Student: The site on this DUF7296 domain-containing protein mixes greasy side chains, such as F28, I46 and M50, with acids and amides. How can a nanobody cover the first kind while satisfying the second?

The target is MLPVKIEGALWYEFDQNNSGGYFERDDFVSDVVFVQAMNADQAETIMRGMIDNADAWNWCECCGERWSFWRVRGYEVPTRYESPVTDGVDLYSRDGYILFHGLNGRTLKWSGKLDDTPTEIGRIEAGE

The starting nanobody, numbered sequentially rather than by an antibody scheme, is EVQLVESGGGLVQAGGSLRLSCVASGIILRGKVMAWYRQPPGNERDWVATIGSGPTFYADSVKGRFTVSRDNAKNTLYLQMNSLEPEDTATYYCWDYGRQIWGQGTLVTVSS

Structure prediction before any mutation:
């Protein structure tokens, strides 16, 4: 399953600071998070909501705040270090993963490895 | 337990107006990143609007016709829909970005 393309929307990358190899990880945040949005301000608004729900605002002694929001650039396809993620993504940790939060309300999870495919993760619905 | 309950859907003629409500329980809506989505019959859910602590963002197809607002005292999110078109026919959902939780949805049918 590939990240969806939506006219007028771009993908924005957010990284956590590497706290000695420690990363906050759940369904909302992970090693690398892509947020699809109409502009950078919307992407930041969405990402702050994800961090709030993950309770992942903790401060890193060695690195300061876990998240920063400066220099966020959007791309038509998810892009890291000026390369489309379809080229593969090397993460610091073997257990690390990438999240894609689409404007279609779907979240994909991916290891970053070329022999793997992004998969949609489940969501909690009302009444469950 | 967090729940989101939409209401206010129904049948309306093209050009008409409708206001949807999303009542939240188990979470305080003030300051939260919330959104409205819609799912047209036989299609995937489409993003409609997002409201955060500051700015509100709208899909191009609804700009100028739809307005999102929040009543913190009632813990309720609203979607005011004006100048409705048949293409607005869908089940409308409210969504909590941070918890990734959907409401049950409320059906809006716009007749030509």
């Amino acid at each position: 399953m590939l990240p969806v393309k939506i006219e007028g929307a771009l993908w924005y990358e957010f990284d956590q600071n590497n706290s000695g190899g420690y990363f906050e990880r759940d369904d909302f945040v992970s090693d690398v998070v892509f947020v699809q949005a109409m502009n950078a301000d919307q992407a930041e608004t969405i990402m702050r909501g994800m961090i709030d729900n993950a309770d992942a605002w903790n401060w890193c002694e060695c690195c300061g705040e876990r998240w920063s929001f400066w220099r966020v650039r959007g791309y038509e396809v998810p892009t890291r270090y000026e390369s489309p993620v379809t080229d593969g993504v090397d993460l610091y940790s073997r257990d690390g993963y990438i999240l894609f939060h689409g404007l279609n309300g779907r979240t994909l999870k991916w290891s970053g490895k070329l022999d793997d495919t992004p998969t949609e993760i489940g969501r909690i619905e009302a009444g469950e | 337990e967090v729940q989101l309950v939409e209401s206010g859907g129904g049948l309306v003629q093209a050009g008409g107006s409708l206001r949807l409500s999303c009542v939240a329980s188990g979470i305080i809506l003030r300051g939260k990143v919330m959104a409205w989505y819609r799912q047209p019959p036989g299609n995937e859910r489409d993003w409609v609007a997002t409201i955060g602590s500051g700015p509100t963002f709208y899909a191009d197809s609804v700009k100028g016709r739809f307005t999102v607002s929040r009543d913190n005292a009632k813990n309720t999110l609203y979607l005011q829909m004006n100048s409705l078109e048949p293409e607005d026919t869908a089940t409308y959902y409210c969504w909590d970005y941070g918890r990734q939780i959907w409401g049950q949805g409320t059906l809006v049918t716009v007749s030509s």

Tutor: We can take that mutant by mutant, comparing each with the baseline, the best design so far. All the structures and binding outcomes here are computed, not measured.

Student: In the binder's CDR3, G98 makes a backbone hydrogen bond to target N53, and R99 grazes target F28 and N53. What about G98E with R99D?

Tutor: The pair is predicted to be strongly deleterious, and no reliable pose emerges. Two new acids near target D52 may be repelled.

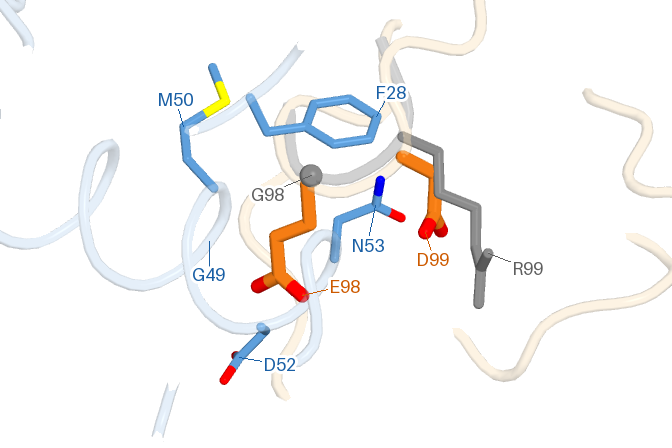
G98E and R99D overlaid on the baseline pose near target F28, D52 and N53, with old side chains gray, new ones orange and target residues blue. Each close-up shows one of several predicted models, with close polar atoms joined by dashes; a bond that most other predictions lack is treated as absent in the text.

Student: Binder F57, in CDR2, rests on target D41 and Q42, and Y97, in CDR3, on target I46 and M50. And F57N with Y97K?

Tutor: Strongly deleterious, by prediction, with no dependable pose. Losing both rings probably strips away too much packing.

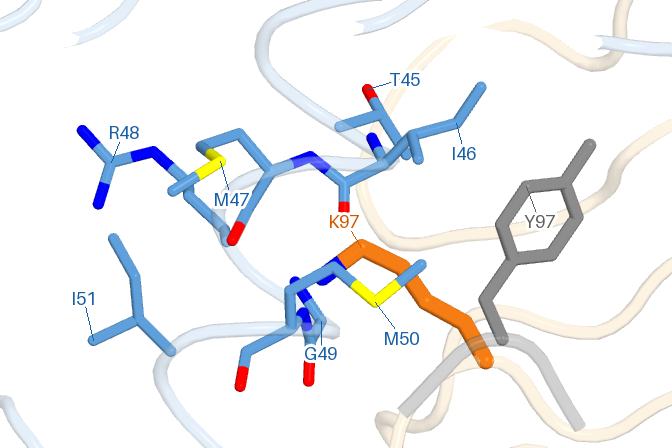
Y97K overlaid on the baseline pose near target I46, G49 and M50.

Student: Binder Q100, in CDR3, hydrogen-bonds to target T107. Suppose Q100R joins G98S, at the glycine bonded to target N53?

Tutor: This mutant is predicted to be strongly beneficial and becomes the baseline. R100 keeps the T107 bond, packs against target F28 and hydrogen-bonds to the target backbone at D27 and G122. S98 only brushes target F28, G49, D52 and N53. Arginine's reach and multiple donors plausibly help, though the edits cannot be credited separately.

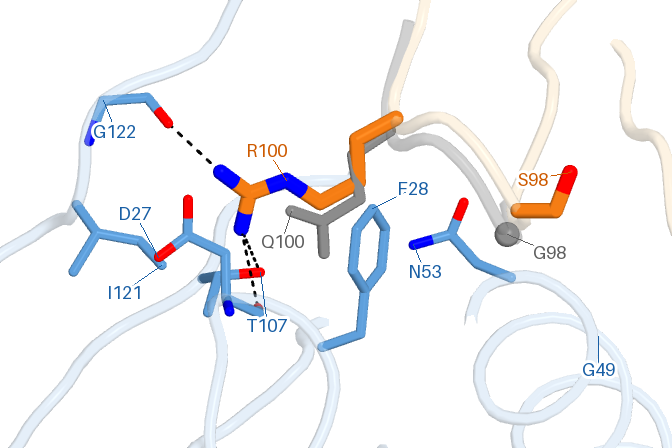
Q100R and G98S with target D27, F28, N53, T107 and G122.

Student: What if R100V replaces that well-connected arginine, while G52Q changes a CDR2 glycine that grazes target T45?

Tutor: The predicted effect is strongly deleterious, and the pose becomes uncertain. Valine cannot make arginine's side-chain bonds, and glutamine may crowd the target helix.

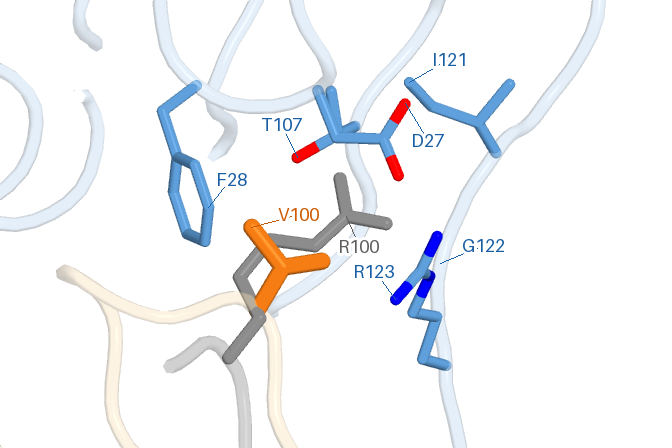
R100V near target D27, F28, T107 and G122.

Student: Binder F57 now covers target D41, Q42 and T45, and Y97 covers target I46, G49 and M50. How about F57L with Y97M?

Tutor: They are predicted to be strongly deleterious. The nanobody shifts, L57 meeting target M38 and M97 meeting target L103, while framework W47 loses target M38 and Q42. Greasiness alone seems a poor substitute for the rings' shape.

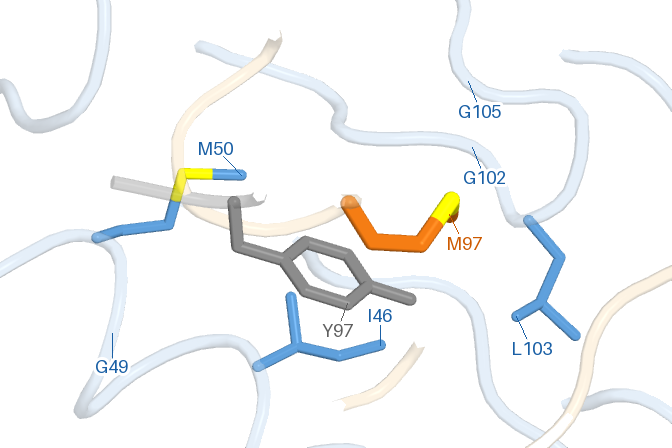
Y97M with target I46, M50 and L103.

Student: In CDR1, binder V33 sits against target T45 and G49. What about V33Y, plus G52S beside T45?

Tutor: That is predicted to be strongly deleterious, leaving no credible pose. Both edits add bulk against the helix, where room may be scarce.

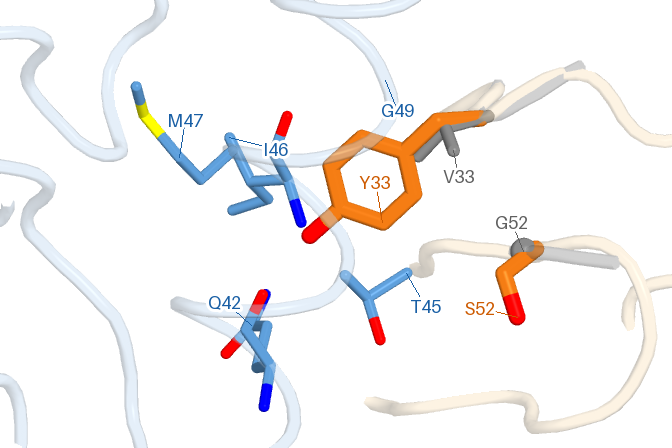
V33Y and G52S overlaid on the baseline pose near target T45, I46 and G49.

Student: Binder R99 skims target F28, while R100 bonds to target D27, G122 and T107. And R99K with R100Y?

Tutor: The prediction is deleterious. K99 gains a hydrogen bond to target N53, and Y100 packs on target F28, T107 and R123, with a backbone bond to I124. These apparently fail to repay the loss of arginine's bonds.

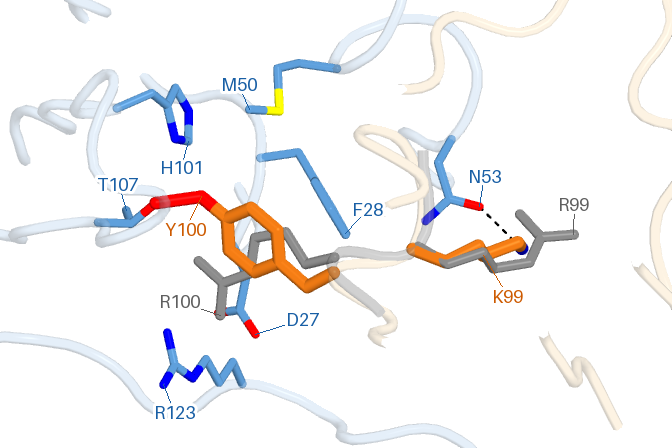
R100Y and R99K with target F28, N53, T107 and R123.

Student: What of P55K, at a CDR2 proline just touching target T45, with F57I, at the ring over target D41, Q42 and T45?

Tutor: This mutant is predicted to be strongly deleterious and has no trustworthy pose. It may sacrifice both loop stiffness and a flat packing face.

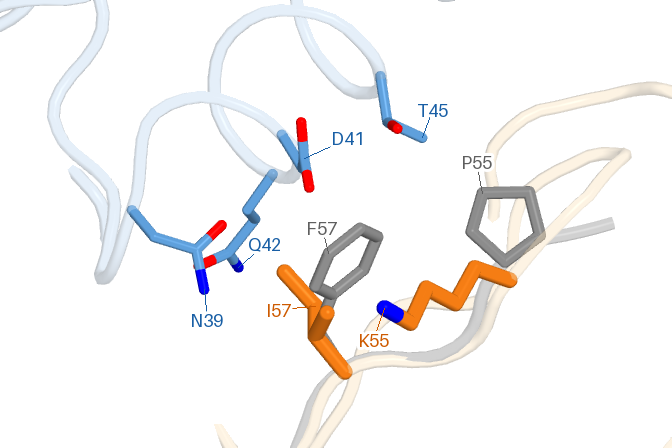
F57I and P55K overlaid on the baseline pose near target D41, Q42 and T45.

Student: F57R puts a positive charge where the ring meets target D41, and R99M changes the residue skimming target F28. How do they fare?

Tutor: They are predicted to be strongly deleterious, with no settled pose. A nearby acid does not guarantee a salt bridge, and the ring's packing may matter more.

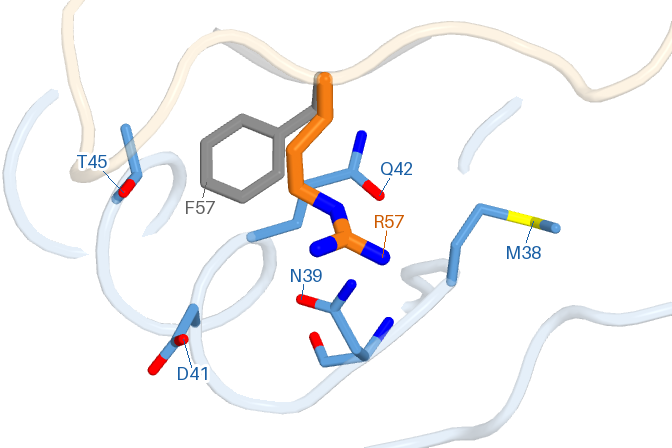
F57R overlaid on the baseline pose near target D41, Q42 and T45.

Student: Then F57Y, adding a hydroxyl to that ring, with S98P, where serine brushes target F28 and N53?

Tutor: The model predicts a strongly deleterious result. Yet Y57 keeps the packing and hydrogen-bonds to target T45 and the D41 backbone, while P98 packs on target F28 and N53. The contacts don't explain the loss; proline might strain CDR3.

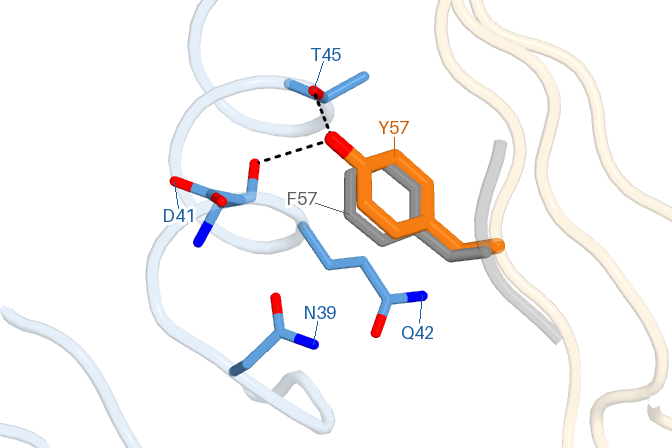
F57Y with target D41, Q42 and T45.

Student: Binder G52 lightly touches target T45, and S98 the patch around target G49 and N53. What about G52N with S98F?

Tutor: Together they are predicted to be strongly deleterious, and no convincing pose remains. Perhaps these light contacts reflect tight spaces, with little room to fill.

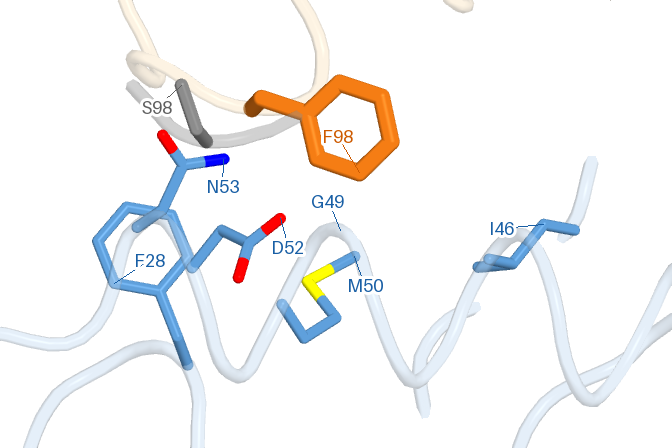
S98F near target F28, G49, D52 and N53.

Student: And G52I with F57L, at the glycine and ring that share target T45?

Tutor: Strongly deleterious is again the prediction, without a reliable pose. Crowding at 52 or lost packing at 57 could be responsible.

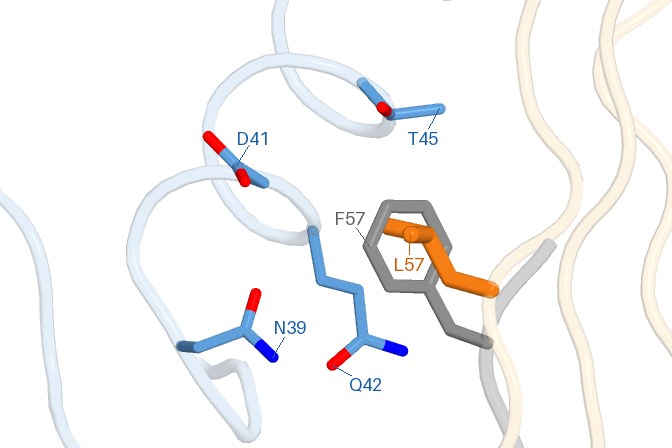
F57L near target D41, Q42 and T45.

Student: Suppose F57L, over the same helix, comes with R100Q, undoing the arginine bonded to target D27, G122 and T107?

Tutor: This is predicted to be strongly deleterious. The pose shifts and L57 moves to target M38. Q100 keeps the T107 bond and touches target M50 but lacks both backbone bonds, so two anchors seem weakened at once.

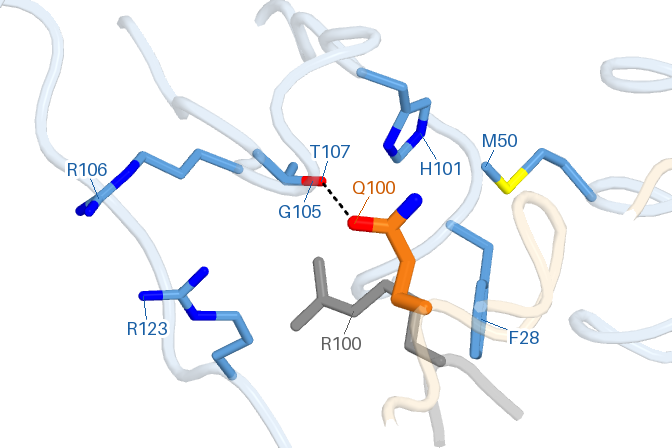
R100Q with target F28, M50 and T107.

Student: What about G52L beside target T45, with Y97F on target I46, G49 and M50?

Tutor: The pair is predicted to be strongly deleterious, and its pose is unresolved. Since every mutant altering G52 loses its pose, I suspect the leucine, though the missing hydroxyl could matter too.

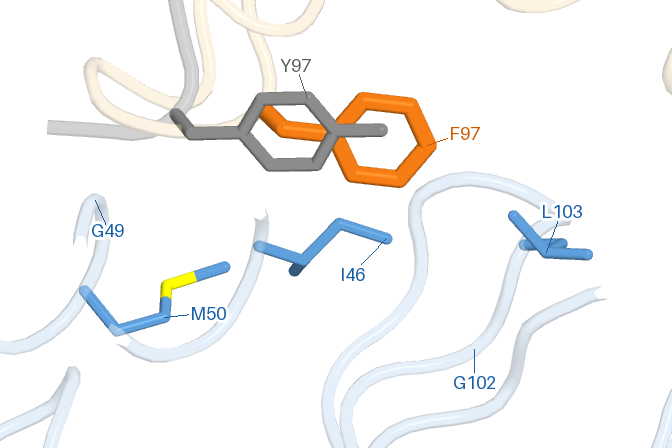
Y97F near target I46, G49 and M50.

Student: Y97H shrinks the ring on that patch, and R100W replaces the arginine lying on target F28. What follows?

Tutor: A deleterious outcome is predicted. H97 retains only target I46. W100 packs on target D27, F28, T107, I121 and G122 but makes no hydrogen bonds, suggesting that broad contact does not make up for what is lost.

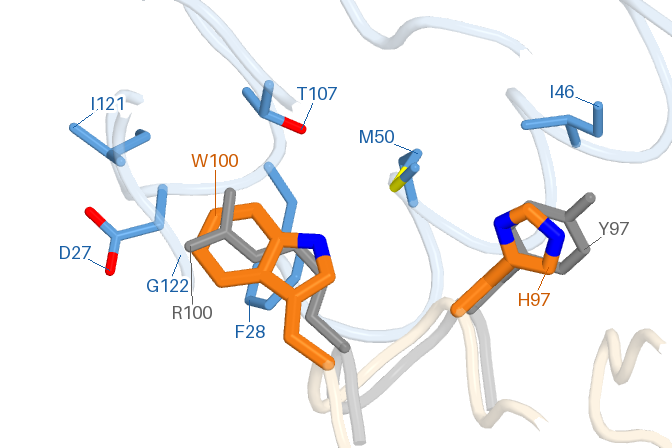
R100W and Y97H with target D27, F28, I46, M50 and T107.

Student: And Y97E with R100I, at the same tyrosine on target I46 and arginine on target F28?

Tutor: These edits are predicted to be deleterious. E97 hardly reaches target I46 and M50, and I100 only grazes target I124. An acid probably suits the greasy patch poorly, and isoleucine has no side-chain donors.

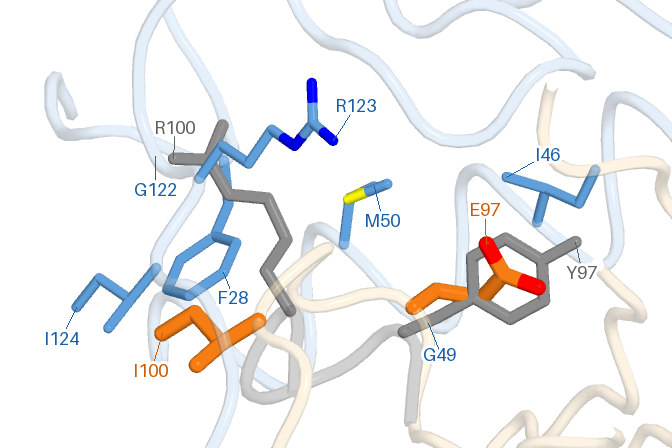
R100I and Y97E with target F28, I46, M50 and I124.

Student: Binder V33 rests on target T45 and G49, while S53, in CDR2, has no lasting target contact. What about V33T with S53D?

Tutor: This mutant is predicted to be beneficial and becomes the baseline. T33 still packs on target T45 and adds a hydrogen bond to its backbone, while D53 makes no steady contact. A hydroxyl at valine's size is a plausible reason, though D53 could act indirectly.

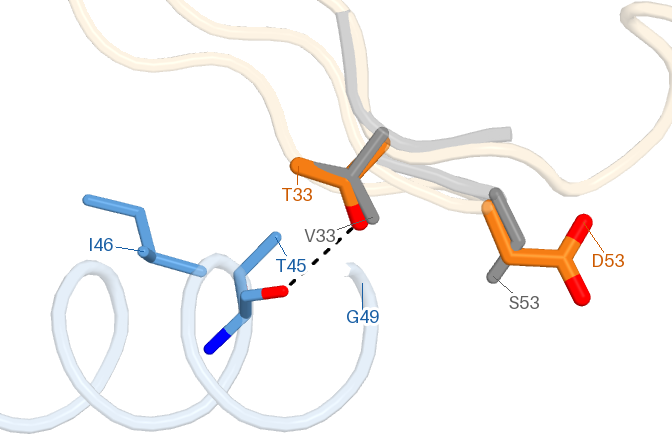
V33T and S53D with target T45, I46 and G49.

Student: Which design comes out best overall?

Tutor: The one carrying V33T, S53D, G98S and Q100R. It is predicted to bind far better than the start, with moderate confidence in its interface.

Its sequence is EVQLVESGGGLVQAGGSLRLSCVASGIILRGKTMAWYRQPPGNERDWVATIGDGPTFYADSVKGRFTVSRDNAKNTLYLQMNSLEPEDTATYYCWDYSRRIWGQGTLVTVSS

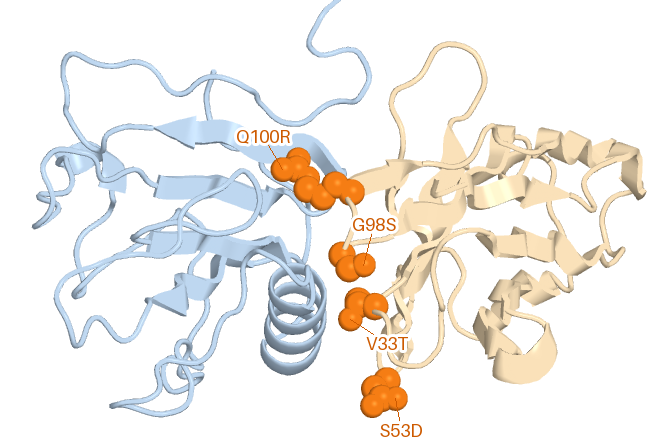
The final complex, with the target pale blue, the binder pale orange and side chains changed from the start as orange spheres.

Student: So what does this target want from a binder?

Tutor: The predictions favor aromatic rings against its helix: binder F57 on target D41, Q42 and T45, and binder Y97 on target I46, G49 and M50. They favor small polar residues close by, with T33 bonding to the backbone of target T45 and S98 using its own backbone to bond to target N53. Position 100 suits a long donor, arginine, which in the final model lies on target F28 and bonds to the D27 backbone.

Unedited binder residues complete the modelled interface. K32 forms a salt bridge with target D52, T50 bonds to target Q42, and framework Y37, W47 and W102 cover the target around L103, M38 and I124, respectively.

The predictions disfavor replacing either ring or R100, enlarging G52, putting bulk at 33 or 98, and placing acids at 97 to 99. Because every edit comes paired with another, each single-position preference remains an inference.